User: Which surface of the Floricoccus ribonuclease P protein component does this nanobody cover?

Target: MKKSYRIKSSQDFQRILGKKDTFANRKFVIYKDEASEKHYRVGISVGKKIGNAVTRNRVKRLVRHSLMEFSPNIENFDFLVIVRVGVEDLDFTEIKKNLKHALKHAEIYRDGDLS

Starting nanobody: QVQLVESGGGSVQAGGSLRLSCAASGYTSSIDTVAWFRQAPGKGDERVAVINTLIDFPNYADSVKGRFTISQDNAKNTVYLQMNSLKPEDTALYYCASARASMGGLRYDNWGQGTQVTVSS

Modelled complex:
Amino acid sequence: MKKSYRIKSSQDFQRILGKKDTFANRKFVIYKDEASEKHYRVGISVGKKIGNAVTRNRVKRLVRHSLMEFSPNIENFDFLVIVRVGVEDLDFTEIKKNLKHALKHAEIYRDGDLS
Amino acid sequence: QVQLVESGGGSVQAGGSLRLSCAASGYTSSIDTVAWFRQAPGKGDERVAVINTLIDFPNYADSVKGRFTISQDNAKNTVYLQMNSLKPEDTALYYCASARASMGGLRYDNWGQGTQVTVSS
């Protein structure tokens, strides 16, 4: 994922976390704000409640891979993907399914003709 | 159901410190955000500090930045407000609230009853 597509700054987190536009399912919370660029930007955050560093890095890697796969279907927004406890028990297929579900409800993911 | 109970309030001289606690019980896995509010006599409610408990990310009102610190202890299901360099203007009923993310934003669905903080000159 290109560095320009990443949200890392505390100022961006503060801005996006302050927005009313949120969606959640059992594994993910999505915060959304209008795009700051002519393409989407995404921040991934895996909190310490999820587990040790190995567990958190695995979850972050699988979420990142899912977003790369979804990239052609992602609308232009600035958004944060925050994980809930229980995500660490999911395999890659389950992570993709649950993340896509959350992104669809947040109106960030749009199905394409080449599904 | 989530229940919130504040503690740690009291009286202190200007320049002093207090630490407030917000202990959560019940189905606390549904909590995404905890905020501290205060209500001074004759004034409306002010949200002074917020923590996104999922990612341990704090935010503060300008009136308390640099003096107050919000933090959490996941093992105890407790959120703290460390208040340093207290001023008489900080005198208020302090109460915590919790929210879960939903469609359309954060809704503070659970509220504590509050703990009084009094700062004398």

Advisor: It covers several strands and a neighbouring helix. From CDR2, L54 and I55 rest on target I82, with I55 also reaching target F13 and S45, while F57 lies along the helix. Binder D32 in CDR1 forms a salt bridge with target R84, and M103 in CDR3 meets target F23. Numbering runs sequentially along each chain, not by an antibody scheme. All structures and binding changes here are computed predictions, not laboratory observations.

User: Are S30D, N52G and I55K together likely to make the binder stickier?

Advisor: No, likely far less sticky. Originally, binder N52 hydrogen-bonds to target Y31, I55 sits on a largely nonpolar patch, and S30 has no lasting contact. The candidate cannot be placed reliably. Burying a lysine's charge may be costly, but the three effects cannot be separated.

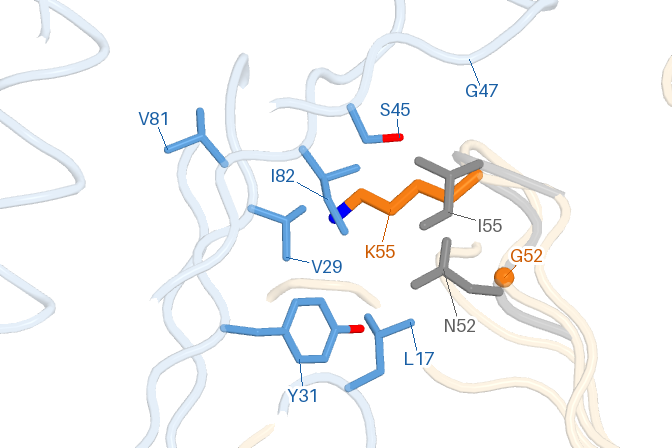
I55K and N52G overlaid on the earlier pose near target Y31, S45 and I82, with old side chains gray, new ones orange and target residues blue. Here and below, any dashes link polar atoms that lie close in one sampled model; only those that persist from model to model count as bonds in the text.

User: Is I55T alone harmful or helpful?

Advisor: Very harmful, the prediction suggests. Isoleucine nestles against target F13, S45 and I82, whereas threonine leaves the binding arrangement uncertain. Both branch near the backbone, but threonine is shorter and polar, so this patch probably needs hydrocarbon bulk.

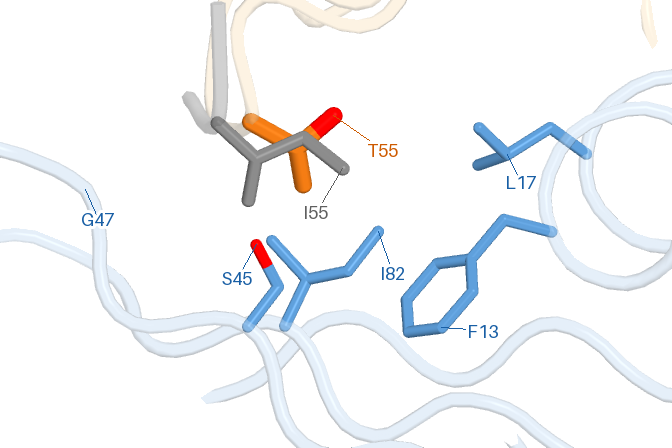
I55T beside target F13, S45 and I82.

User: Does the M103L variant hold onto the target as well as before?

Advisor: Yes, about as well in the model. Leucine leans on target F23 just as methionine does, one greasy side chain standing in for another. The starting sequence remains the best design so far.

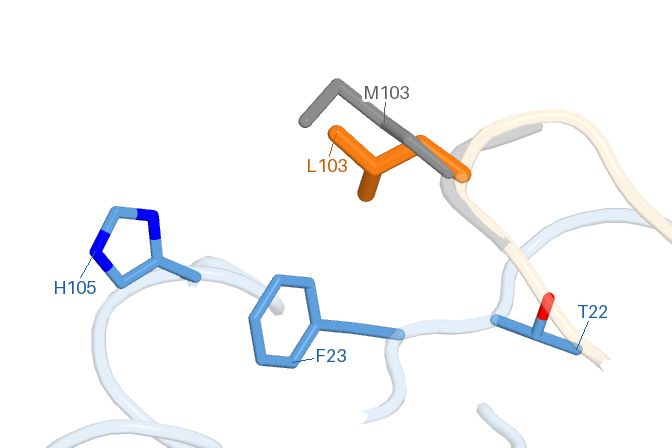
M103L with target T22, F23 and H105.

User: Would A101I, M103L and G104T, all in CDR3, be a gain or a loss?

Advisor: A predicted gain, and all three carry forward. Binder A101 only grazes the strands, while isoleucine spreads over target T22, F23, A24, V29 and Y31 and adds a backbone hydrogen bond to target R84. Binder L103 now lies against target A24, N25, H101 and H105, with a backbone hydrogen bond to the last. Both it and binder S102 pair their backbones with that of target A24.

Binder position 104 makes no steady contact either way, and framework N74 loses its touch on target K49. Filling the space over the strands may settle the loop, though A101I is not tested alone.

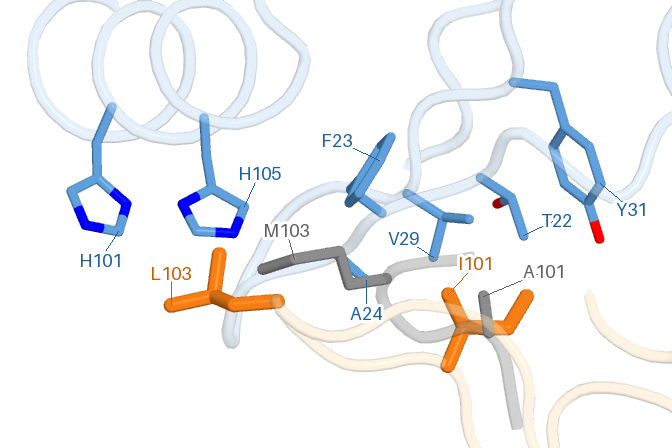
A101I and M103L among target F23, A24, V29, Y31, H101 and H105.

User: True or false: F57Y, R100V and L106V would cost some binding.

Advisor: True, a great deal is predicted to be lost. Beforehand, binder F57 presses on target F13, Q14 and L17, binder R100 sits near the similarly charged target R84, and binder L106 brushes target T22. The candidate has no dependable pose. Any relief of charge repulsion seems outweighed, but no single mutation can be blamed.

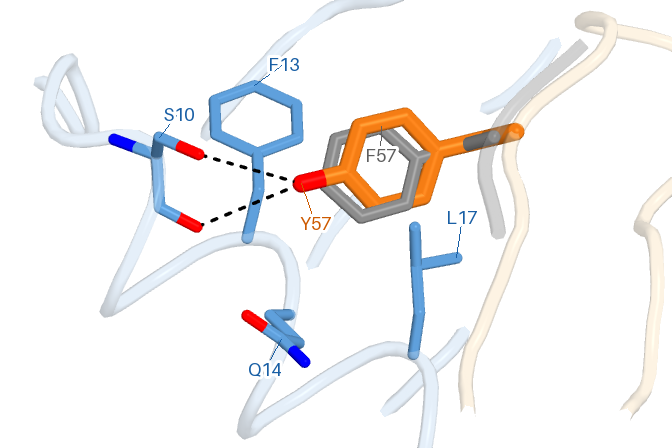
F57Y beside target S10, F13, Q14 and L17.

User: Might S102L be expected to bind more poorly?

Advisor: Yes, much poorer binding is expected. The backbone hydrogen bond to target A24 survives, so the contacts do not explain the drop. A bulky, nonpolar side chain may suit this part of CDR3 badly.

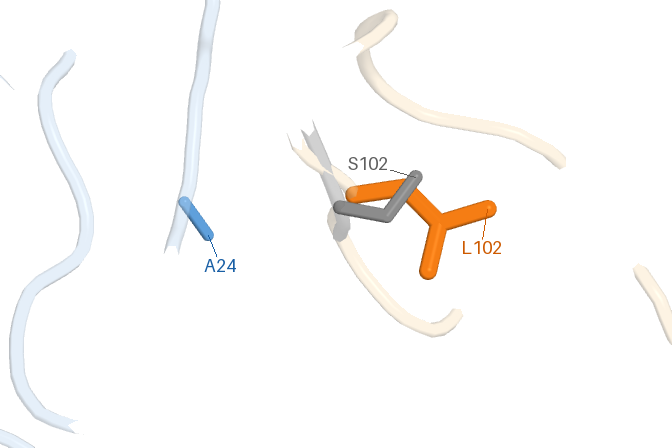
S102L next to target A24.

User: Is L106I likely to make the binder stickier?

Advisor: No, predicted binding is about unchanged. Isoleucine sits more snugly on target T22 than leucine does, but that extra CDR3 contact apparently adds little. Binder L106 stays.

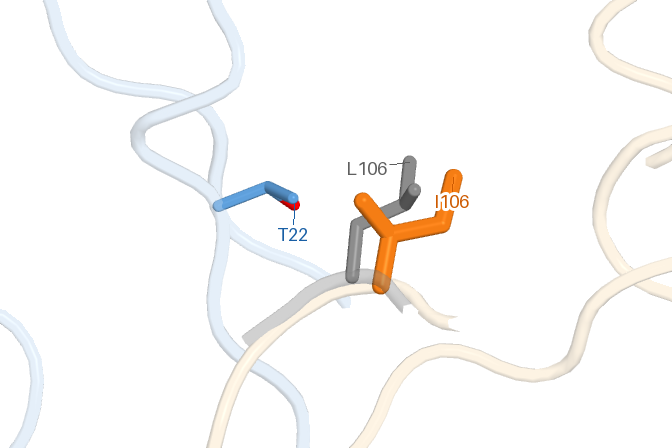
L106I next to target T22.

User: Is the combination of D32F, I55L and F57A harmful or helpful?

Advisor: Severely harmful, by the computation. Phenylalanine cannot replace aspartate's salt bridge to target R84, leucine reshapes the side chain facing target S45 and I82, and alanine removes the ring covering the helix. Any of these could matter, and there is no trustworthy pose to examine.

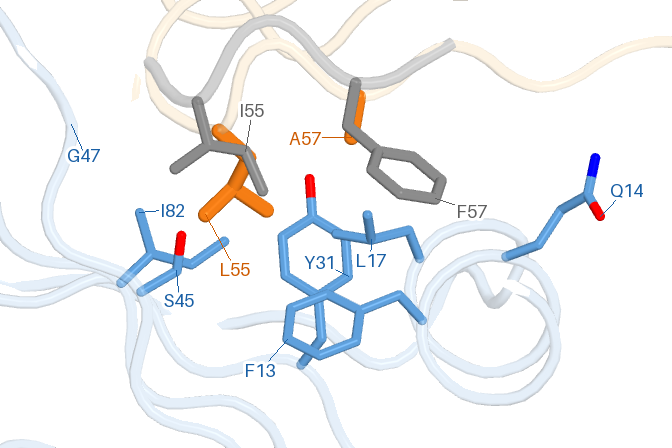
I55L and F57A overlaid on the earlier pose near target F13, Q14, L17 and I82.

User: Does the N59L variant still hold on as well?

Advisor: Yes, and it is predicted to hold better, so the mutation is kept. This CDR2 asparagine touches target Q14 and hydrogen-bonds to its backbone. Leucine gives up that bond but contacts both Q14 and L17 on the target helix, suggesting that nonpolar coverage is worth more here.

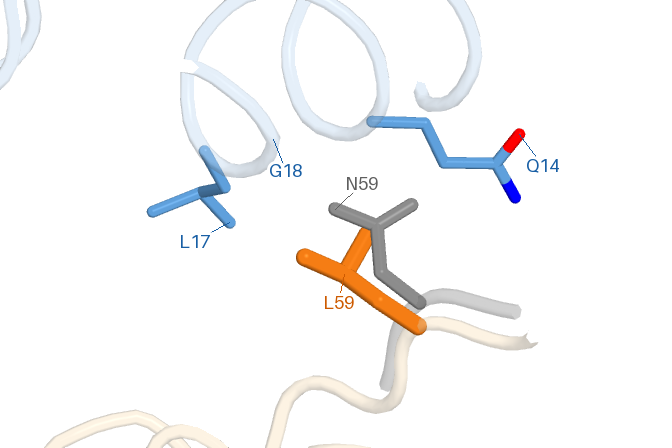
N59L with target Q14, L17 and G18.

User: Would T33L in CDR1 be a gain or a loss?

Advisor: A computed gain, and it joins the best design so far. Threonine and leucine both merely skim target Y31, so the contacts offer no explanation. Leucine might help support the binder's own loops, but that is conjecture.

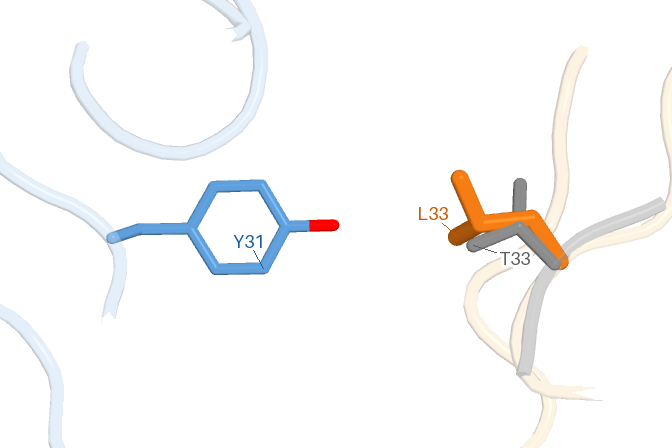
T33L next to target Y31.

User: True or false: I101L would cost some binding.

Advisor: True, and the modelled loss is large. Leucine retains contact with target V29 and Y31 and the backbone bond to target R84, but loses target T22, F23 and A24. Since the two side chains are isomers, the fit probably depends on where the branch falls.

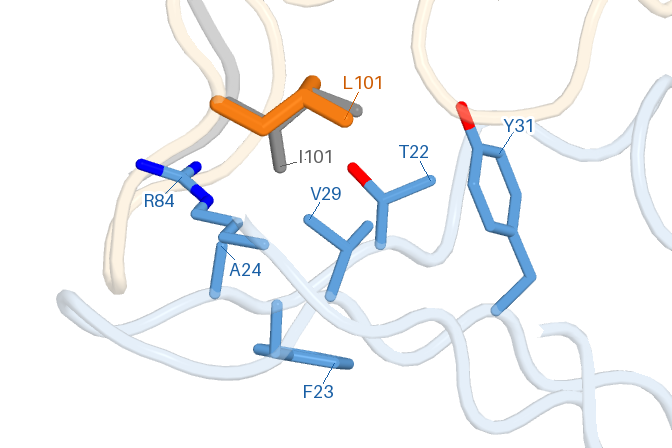
I101L among target T22, F23, A24, V29, Y31 and R84.

User: Might L103D bind more poorly?

Advisor: Yes, weaker binding is expected. Aspartate keeps the backbone pairing with target A24 and touches target F23, but gives up leucine's packing against target A24, N25, H101 and H105. A backbone hydrogen bond gained between binder T53 and target K49 does not compensate. A short, charged side chain seems ill suited to covering this spot.

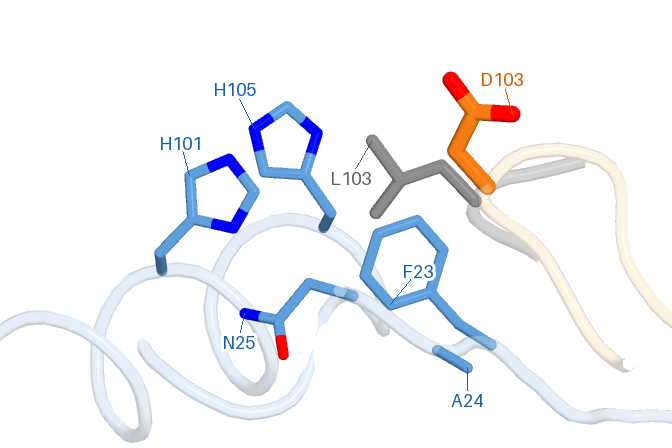
L103D among target F23, A24, N25, H101 and H105.

User: Is S102D likely to make the binder stickier?

Advisor: No, it is predicted to be far less sticky. With serine, the backbone pairs with target A24; with aspartate, no convincing complex emerges. A charge may disturb this closely fitted stretch, although leucine's result shows that charge cannot be the only constraint.

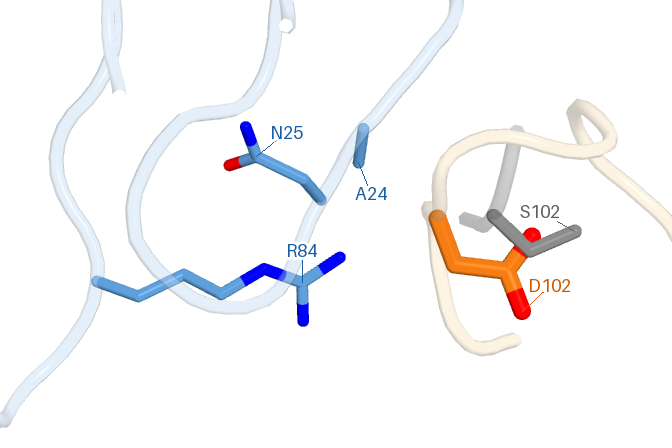
S102D overlaid on the earlier pose near target A24, N25 and R84.

User: Is the reversal L59N harmful or helpful?

Advisor: Strongly harmful, according to the model. The restored asparagine makes only glancing contact with target Q14 and L17, where leucine fits closely. That reinforces the case for a nonpolar side chain against this helix.

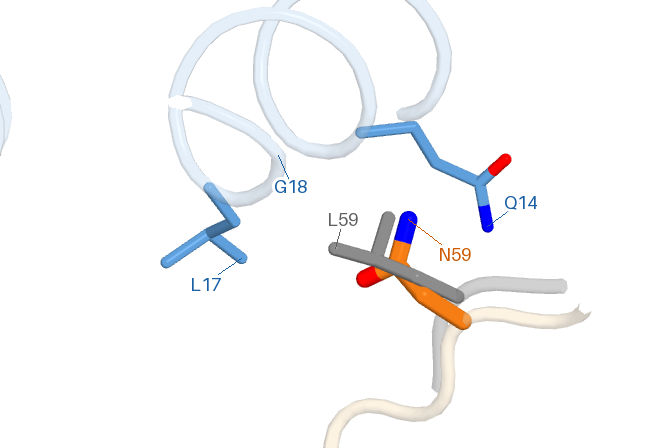
L59N with target Q14, L17 and G18.

User: Does the L103V variant hold on as well as before?

Advisor: No, it is expected to hold less well. Valine preserves the backbone bond to target A24 but loses leucine's packing, including that on target H101 and H105. Being nonpolar is apparently insufficient: valine and aspartate may both lack the necessary reach.

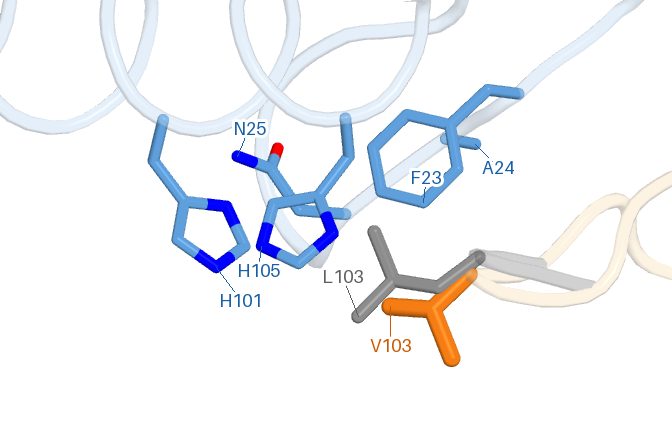
L103V among target A24, N25, H101 and H105.

User: Would S102T be a gain or a loss?

Advisor: Neither, by prediction, so serine stays. Threonine maintains the same backbone pairing with target A24. Unlike leucine or aspartate, it shares serine's small, neutral, hydroxyl-bearing character, which may be why it is tolerated.

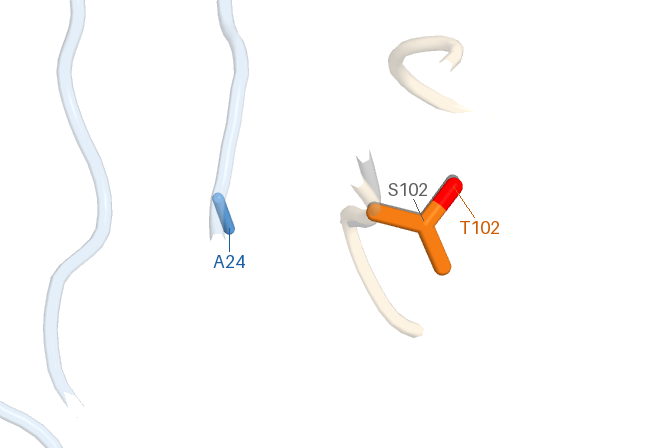
S102T next to target A24.

User: True or false: N52W, I55L and S102Y would cost some binding.

Advisor: True, computed binding falls sharply. Tryptophan turns asparagine's faint contacts into packing on target L17 and Y31, with a hydrogen bond to the latter. Binder L55 keeps target I82 and adds target L17, and binder Y102 still pairs with target A24. However, binder L54 loses target I82.

New contacts therefore need not mean a better design. Tyrosine's bulk is a plausible cause given S102L, but it is not isolated here.

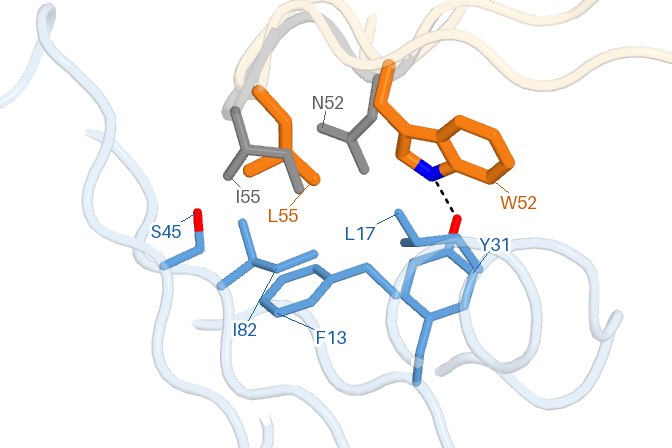
I55L and N52W near target F13, L17, Y31 and I82.

User: Might I101Y be expected to bind more poorly?

Advisor: Yes, far poorer binding is expected. Tyrosine gains a hydrogen bond to target Y31 but loses target T22 and F23 and the backbone bond to target R84. Nearby, binder S102 loses its pairing with target A24, and binder L103 leaves target H101. The large ring probably pushes the loop out of place.

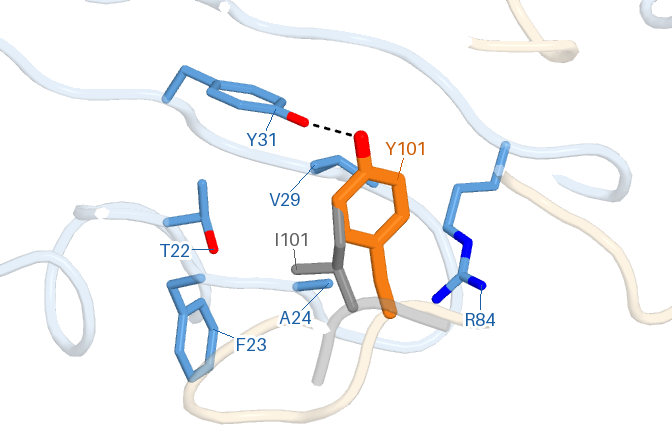
I101Y among target T22, F23, A24, V29, Y31 and R84.

User: Are F57Q, R100E and L106Y likely to make the binder stickier?

Advisor: No, much less sticky in the prediction. Glutamate could in principle attract target R84 where arginine repels it, but glutamine removes the ring lying on the helix, and tyrosine adds bulk near target T22. Without a reliable pose, their effects remain entangled.

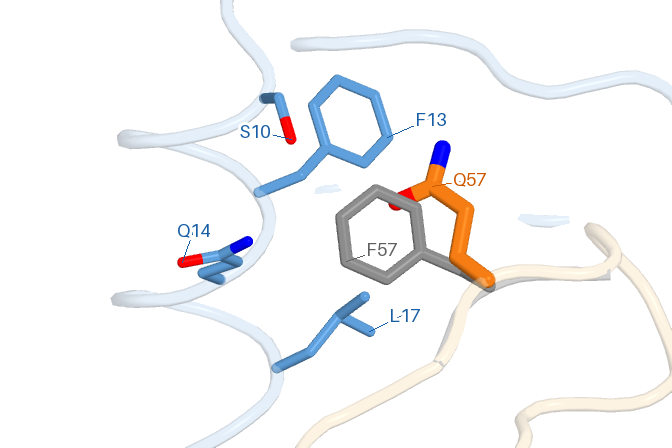
F57Q overlaid on the earlier pose near target S10, F13, Q14 and L17.

User: Which design comes out best overall?

Advisor: The one carrying T33L, N59L, A101I, M103L and G104T. It is predicted to bind far better than the start, with a confidently modelled interface.

Its sequence: QVQLVESGGGSVQAGGSLRLSCAASGYTSSIDLVAWFRQAPGKGDERVAVINTLIDFPLYADSVKGRFTISQDNAKNTVYLQMNSLKPEDTALYYCASARISLTGLRYDNWGQGTQVTVSS

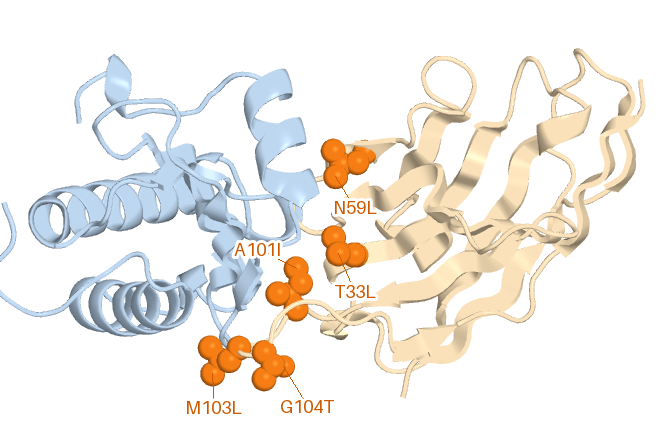
The whole final complex, with the target pale blue, the binder pale orange and side chains that differ from the start as orange spheres.

User: What does this target want from a binder?

Advisor: The predictions favor closely fitted nonpolar side chains on both strands and helix. In CDR3, that means isoleucine at 101 across the strands and leucine at 103 reaching the target's histidines, with serine or threonine between them, where the backbone pairs with target A24. In CDR2, it means I55 on target I82 and L59 against the helix. Leucine is also favored at binder position 33, for unclear reasons.

Binder L54, F57 and the D32 salt bridge look worth preserving, although none is tested alone. In the binder, the predictions argue against polar residues at 55 or 59, leucine or tyrosine at 101, bulk or negative charge at 102, and shorter side chains at 103.